# Substitutions in a minibinder against a tRNA methyltransferase

A valine in a surface loop of tRNA (cytidine(34)-2'-O)-methyltransferase from Pseudomonadota offers a binder both a backbone to pair with and a branched, nonpolar side chain to enclose. Here a 66-residue minibinder is modelled against that site. All structures and binding changes are predictions from computation, not experimental observations.

Target sequence: MRIALYQPDIPQNAGTIIRTAVCFGLAVDLIEPCGFVLSDRHFRRAGLDYLAAATIERHPNWAAFRAFHKVPARLVLLTTSAECVYTEFAYRDTDILLAGRESGGVPADVHAEVEARVRIPLKPGARALNVAVAVAMVVGEALRQTGGASAGGSGPTSL

Starting binder sequence: DKDELYDEILDELEKKGYAIYDKEFDTYTENPDSSAKGKILFKIFKMMLINGASEKELEEILKEIQ

The two are predicted to dock like this:
């Protein structure tokens, strides 16, 4: 299972998602251009352990990301416009959970290309969730279904 | 070497007030209060990182920032 970030604009949200991914042993795809420059300067010179543990794949654009992850990966877009509730979707351990930009989600052509879409149901009139919170909620459910959230060494549920 | 040039450019962008550094996540963002020149230089450098740039190109932008 992987997390993909489509052109994230806010470094704090991207950083929070990366930390979440590290905690669960998930790789991150960063789809450029982002609204920030991610430096690995401290990693290269100071050896920061949590960034060294992060698996981040940078893609210069959407087309490069799609070419990199053809098979067996399925894209599951987190979007408020989805019909499927995130707890009712049947996740796979090969899924890529795709999050859009904080300010505008994903373009219509990206939305049309993804294989699946899930939403987090909110109370009527509620404001949208912070993207990092939304990702964490979907990751938690996806790992619960695929056995990735189980205590390590208790046996695989997806194999 | 290119890694040292990237680091020098990031240092100069921050020093000039063209970029804001976040030490928690080791990220640089465009300073919204910077000049039009500063905003353009940050955007150009960001595209150099994404697409790759020659050492000569990195030296040229460093001079433009300084």

The valine is the target's Val37. In the binder's second strand, Tyr28 and Asp26 form backbone hydrogen bonds with target Val37 and Ser39, while Phe42, Lys46 and Leu49 of the second helix gather around the valine. Aspartates on the binder's first helix face the target's Arg41, Arg44 and Arg45.

Each variant is compared with the reference, the best design so far, beginning with this one.

## Y21I

Computed binding goes down sharply with Y21I, which is discarded. Tyr21, in the binder's first strand, only grazes target His42, yet with isoleucine the binder cannot be placed reliably. So faint a contact does not explain the loss; the ring may help support the binder's fold.

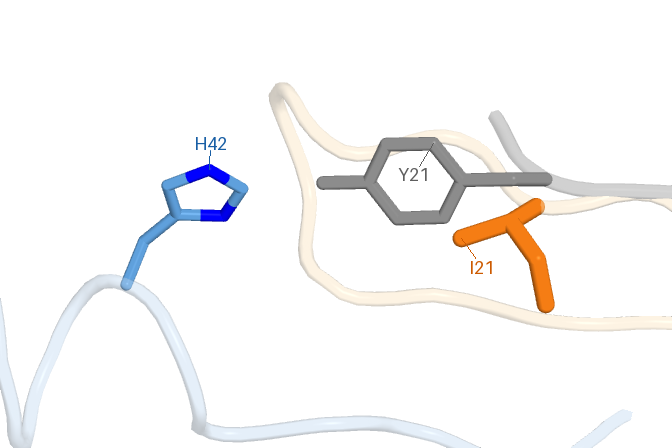
Y21I is laid onto the earlier design's pose, with the old side chain gray, the new one orange and target His42 blue. Each close-up shows one of several predicted models, with close polar atoms joined by dashes; a bond that most other predictions lack is treated as absent in the text.

## D11V + D22T + K46T + I50V

Together, D11V + D22T + K46T + I50V are expected to hurt badly, and the reference stands. In it, binder Asp11 forms a salt bridge with target Arg41, Asp22 hydrogen-bonds to target Gln12, Lys46 bonds to the backbone of target Cys34, and Ile50 rests on target Glu32, Pro33 and Pro60. The variant has no dependable bound model. Removing charges and shortening side chains could both matter, but their effects cannot be separated.

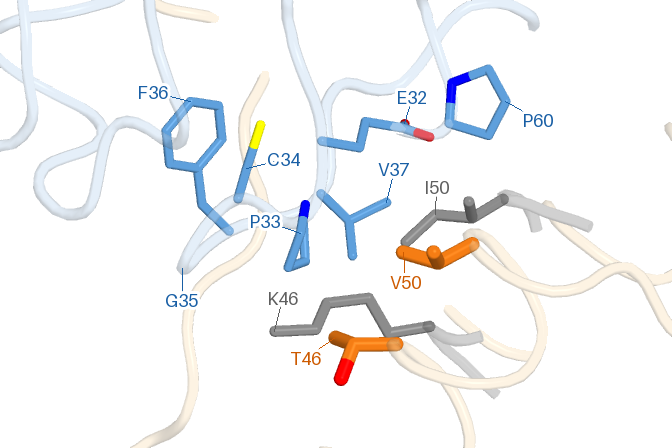
I50V and K46T are shown with target residues Glu32 through Val37 and Pro60.

## D3Y + F42M

With D3Y + F42M, computed binding goes down, so neither is kept. Binder Asp3 originally lies against target Arg44, and binder Phe42 against target Val37; the new contacts are uncertain because the variant does not dock convincingly. Flexible methionine may cover the valine less well than a ring, though the tyrosine could also be responsible.

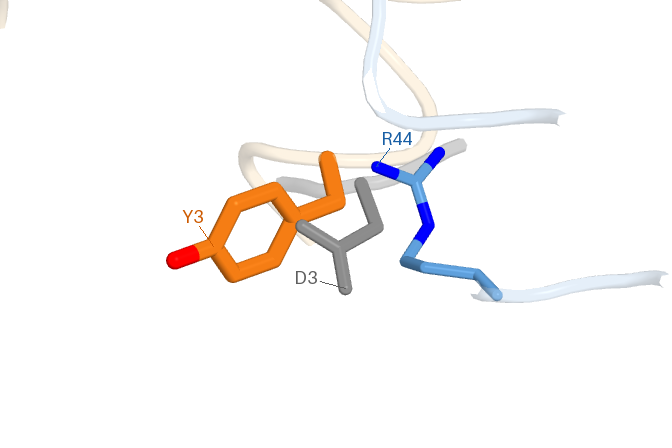
D3Y is shown beside target Arg44.

## D3P

D3P leaves computed binding about level and is not adopted. Proline, near the start of the first helix, gives up the aspartate's contact with target Arg44, and binder Asp7 loses its salt bridge to target Arg45. Both interactions therefore appear dispensable.

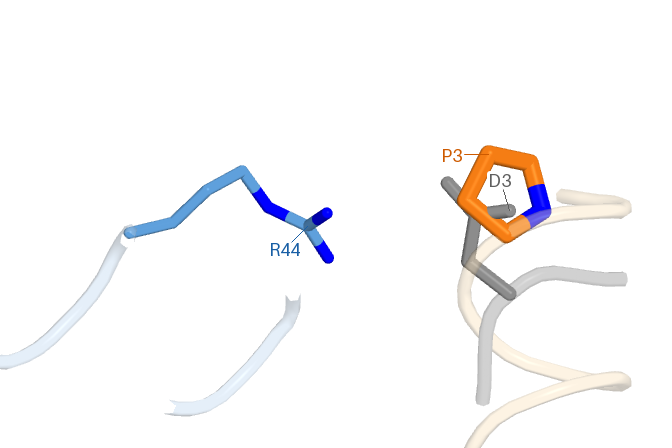
D3P is drawn with target Arg44.

## L49F

Computed binding goes up substantially with L49F, which becomes the reference. Leucine at this second-helix position touches target Val37. Phenylalanine preserves that contact and also reaches Arg58, on a target strand. A broad aromatic face can lie against an arginine's aliphatic stem or flat guanidinium group, so the added packing is a plausible source of the gain.

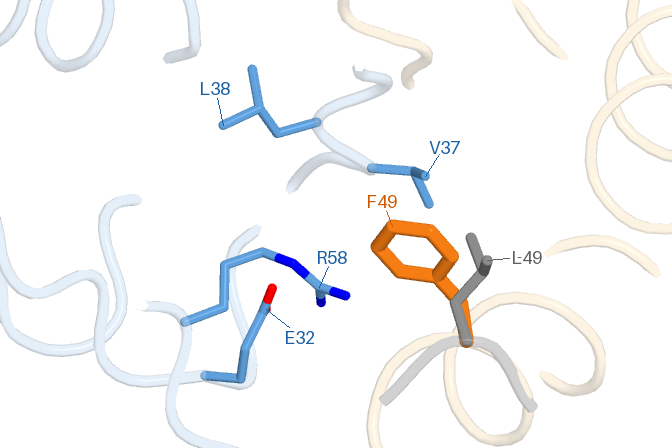
L49F is shown among target Glu32, Val37, Leu38 and Arg58.

## D3P on the L49F background

Repeated on the new reference, D3P makes no appreciable difference to computed binding and is left out. This time proline settles against target Arg44, which the aspartate only brushes, while the bridge from binder Asp7 to target Arg45 again disappears. Whether position 3 touches the arginine seems to matter little.

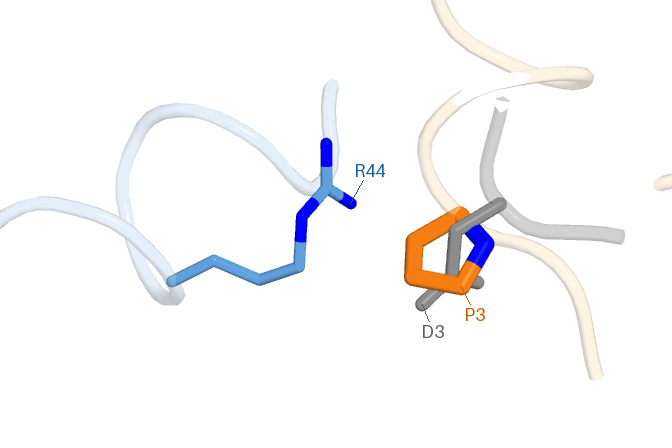
Target Arg44 is drawn alongside D3P.

## D7Y + L10V + D11E + N51I

The combination D7Y + L10V + D11E + N51I sends computed binding far down and is dropped. In the reference, binder Asp7 lies against target Arg41 and pairs with Arg44 and Arg45, and binder Asp11 pairs with Arg41. Binder Leu10 lightly touches target Val37 and Ser39, as Asn51 does target Pro60. No trustworthy complex emerges for the variant. Replacing an acid with a bulky ring beside the arginines is a reasonable suspect, but is not tested alone.

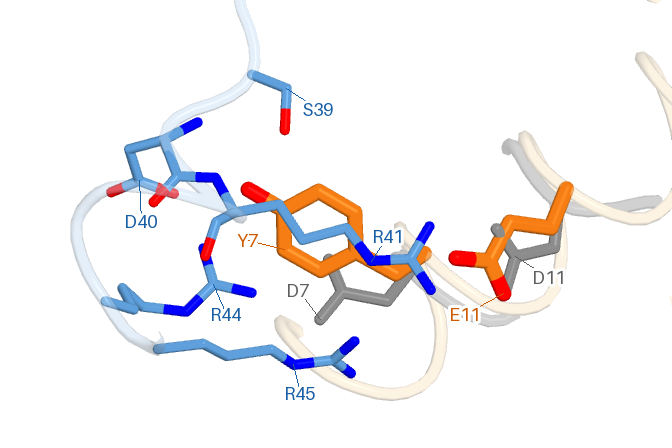
D7Y and D11E are laid onto the earlier design's pose, near target Ser39, Asp40, Arg41, Arg44 and Arg45.

## E30L

E30L is expected neither to help nor to hurt, so glutamate stays. Although position 30 belongs to the binder strand that pairs with the target, neither side chain makes a lasting contact there, which probably explains the indifference.

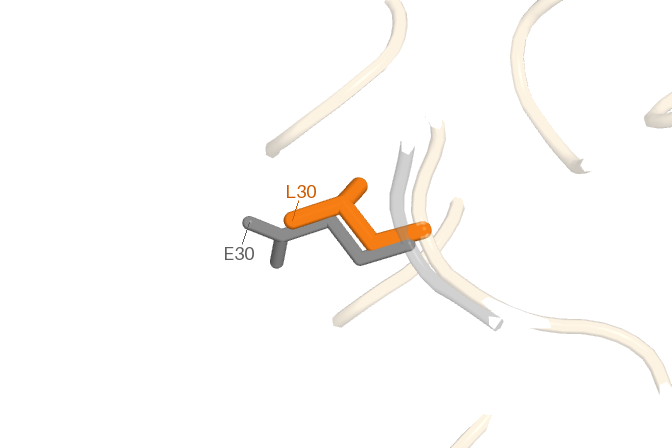
E30L is shown with no target residue close enough to draw.

## D11K + F25E

Computed binding falls steeply for D11K + F25E, and the pair is rejected. D11K puts a positive charge where the binder had a salt bridge to target Arg41. F25E puts a carboxylate in the binder loop where a ring covered target Gln12 and Gly15. Repulsion and lost packing are both credible causes, though the variant's placement is too uncertain to confirm either.

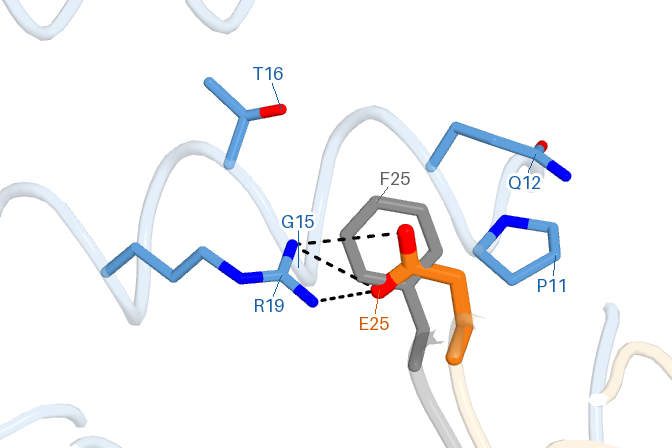
F25E is shown with target Pro11, Gln12, Gly15, Thr16 and Arg19.

## Y21N

Y21N is expected to hurt severely, and tyrosine is retained. In the current reference, binder Tyr21 both lies against target His42 and hydrogen-bonds to it; with asparagine, no reliable bound arrangement is found. Neither nonpolar isoleucine nor small, polar asparagine can stand in, suggesting that the tyrosine's ring and reach matter, whether for the contact or for the fold.

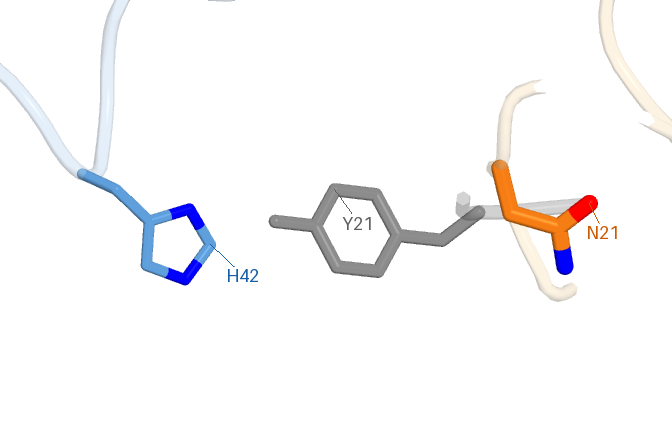
Y21N is laid onto the earlier design's pose beside target His42.

## D1S + D3P + Y6N + S35T

With D1S + D3P + Y6N + S35T, computed binding goes up, and all four enter the reference. Binder Pro3 sits against target Arg44 more fully than aspartate did, and binder Leu10 now packs against target Val37. Positions 1, 6 and 35 have no persistent target contact before or after. Since D3P alone is neutral, the gain presumably needs at least one of the other substitutions, perhaps through a shift in how the first helix sits.

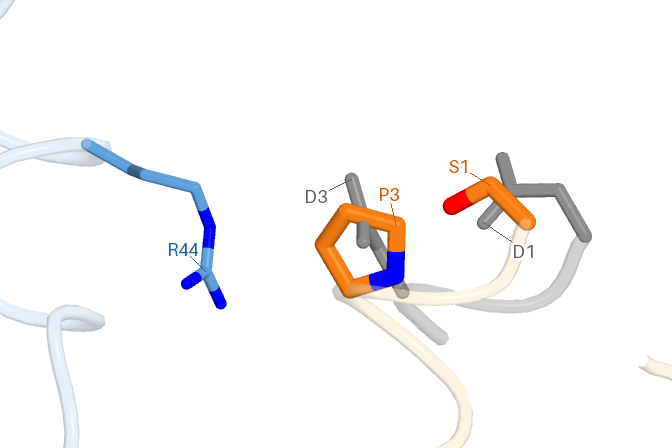
D3P and D1S are shown with target Arg44.

## D22H + T29Y

D22H + T29Y lowers computed binding and is not carried forward. Binder Asp22 hydrogen-bonds to target Gln12, whereas histidine merely skims Gln12 and Pro11. Binder Thr29 fits against target Pro11 and Phe36, whereas tyrosine keeps only Phe36. A backbone hydrogen bond from binder Glu24 to target Arg19 also vanishes. The larger rings may fit this patch poorly, although neither can be blamed individually.

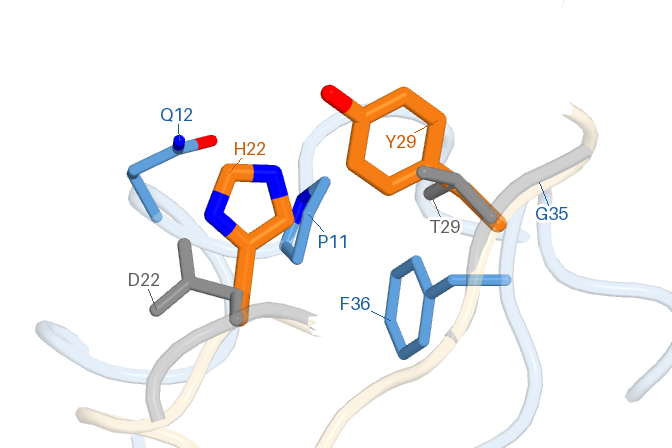
T29Y and D22H are drawn with target Pro11, Gln12, Gly35 and Phe36.

## K46Y

A large drop in computed binding follows K46Y, so lysine remains. Tyrosine preserves the hydrogen bond to the backbone of target Cys34 and the contact with Val37, and even adds Pro33, but binder Ile50 loses touch with target Pro60. These changes hardly account for the size of the drop. Possibly the ring displaces the second helix, or lysine's charged amine suits the loop backbone better.

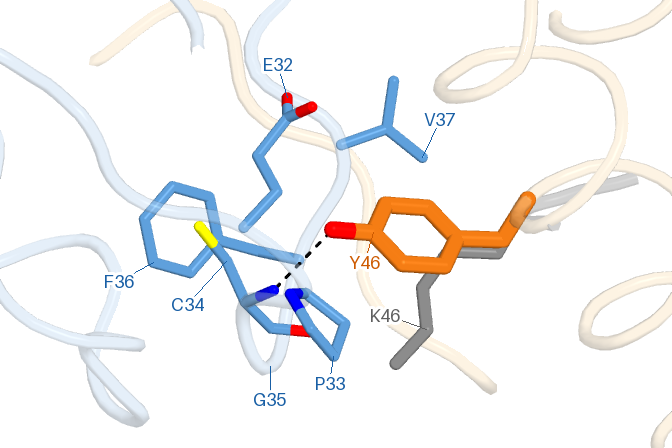
K46Y is shown against target residues Glu32 through Val37.

## I44K + G52N

I44K + G52N is expected to help, and this variant becomes the reference. Neither position 44, in the binder's second helix, nor position 52, in the following loop, holds a steady target contact in either design. The contacts thus leave the gain unexplained; an effect on the binder's own fold or surface is possible.

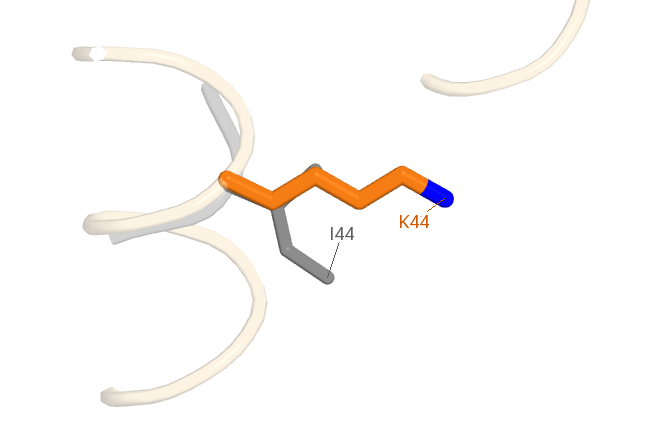
I44K appears with no target residue near enough to be drawn.

## L10F

Computed binding goes down heavily with L10F, which is set aside. Like leucine, the new first-helix ring touches target Val37, but binder Phe42 no longer does. A new hydrogen bond from binder Asp26 to the backbone of target His42 evidently fails to compensate. The likely problem is crowding, with the larger side chain disturbing a neighbour's packing around the valine.

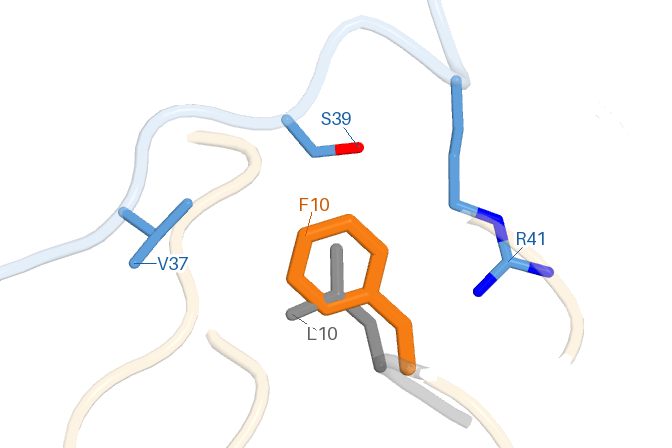
L10F is shown with target Val37, Ser39 and Arg41.

## D7E

D7E is expected to hurt, and the reference keeps aspartate. Glutamate maintains the salt bridge to target Arg44 but no longer rests on Arg41, and binder Tyr28 loses its packing against target Ser39. Because the charge is unchanged, the extra methylene probably upsets the local fit.

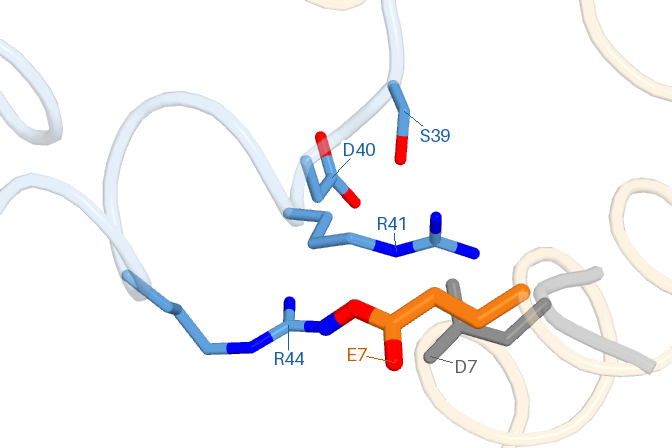
D7E is drawn with target Ser39, Asp40, Arg41 and Arg44.

## D1S + D3P + Y6N + S35T + I44K + L49F + G52N

The best design carries these seven substitutions. Its computed binding is far above that of the start, and its interface is predicted with confidence.

Final binder sequence: SKPELNDEILDELEKKGYAIYDKEFDTYTENPDSTAKGKILFKKFKMMFINNASEKELEEILKEIQ

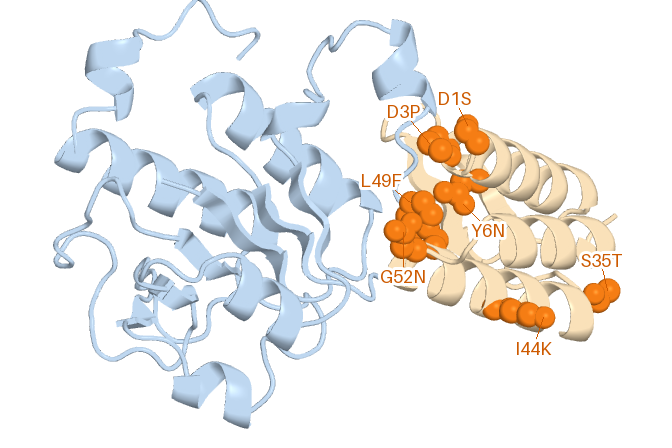
The whole final complex shows the target in pale blue, the binder in pale orange and the side chains that differ from the start as orange spheres.

## What the target wants from a binder

The predictions favor a binder strand paired with the target's loop through the backbones of Asp26 and Tyr28, with compact threonines at 27 and 29 against target Pro11 and Phe36. Around target Val37 they favor leucine at 10, phenylalanine at 42, lysine at 46 and especially phenylalanine at 49, which extends to target Arg58. Binder Ile50 covers the nearby target Pro33 and Pro60.

Beside this core, the preferred design sets short acids at 7 and 11 against target Arg44 and Arg41. Binder Asp22 bonds to target Gln12, Glu24 pairs with target Arg19, and Phe25 lays its ring along the same target helix. Tyrosine is favored at 21, even though it is not among the final design's steady contacts.

The predictions argue against aromatic bulk at 10 or 46, a longer acid at 7, and isoleucine or asparagine at 21. Less specifically, since the evidence comes from combined substitutions, they discourage removing the acids at 7, 11 and 22 or the rings at 25 and 42.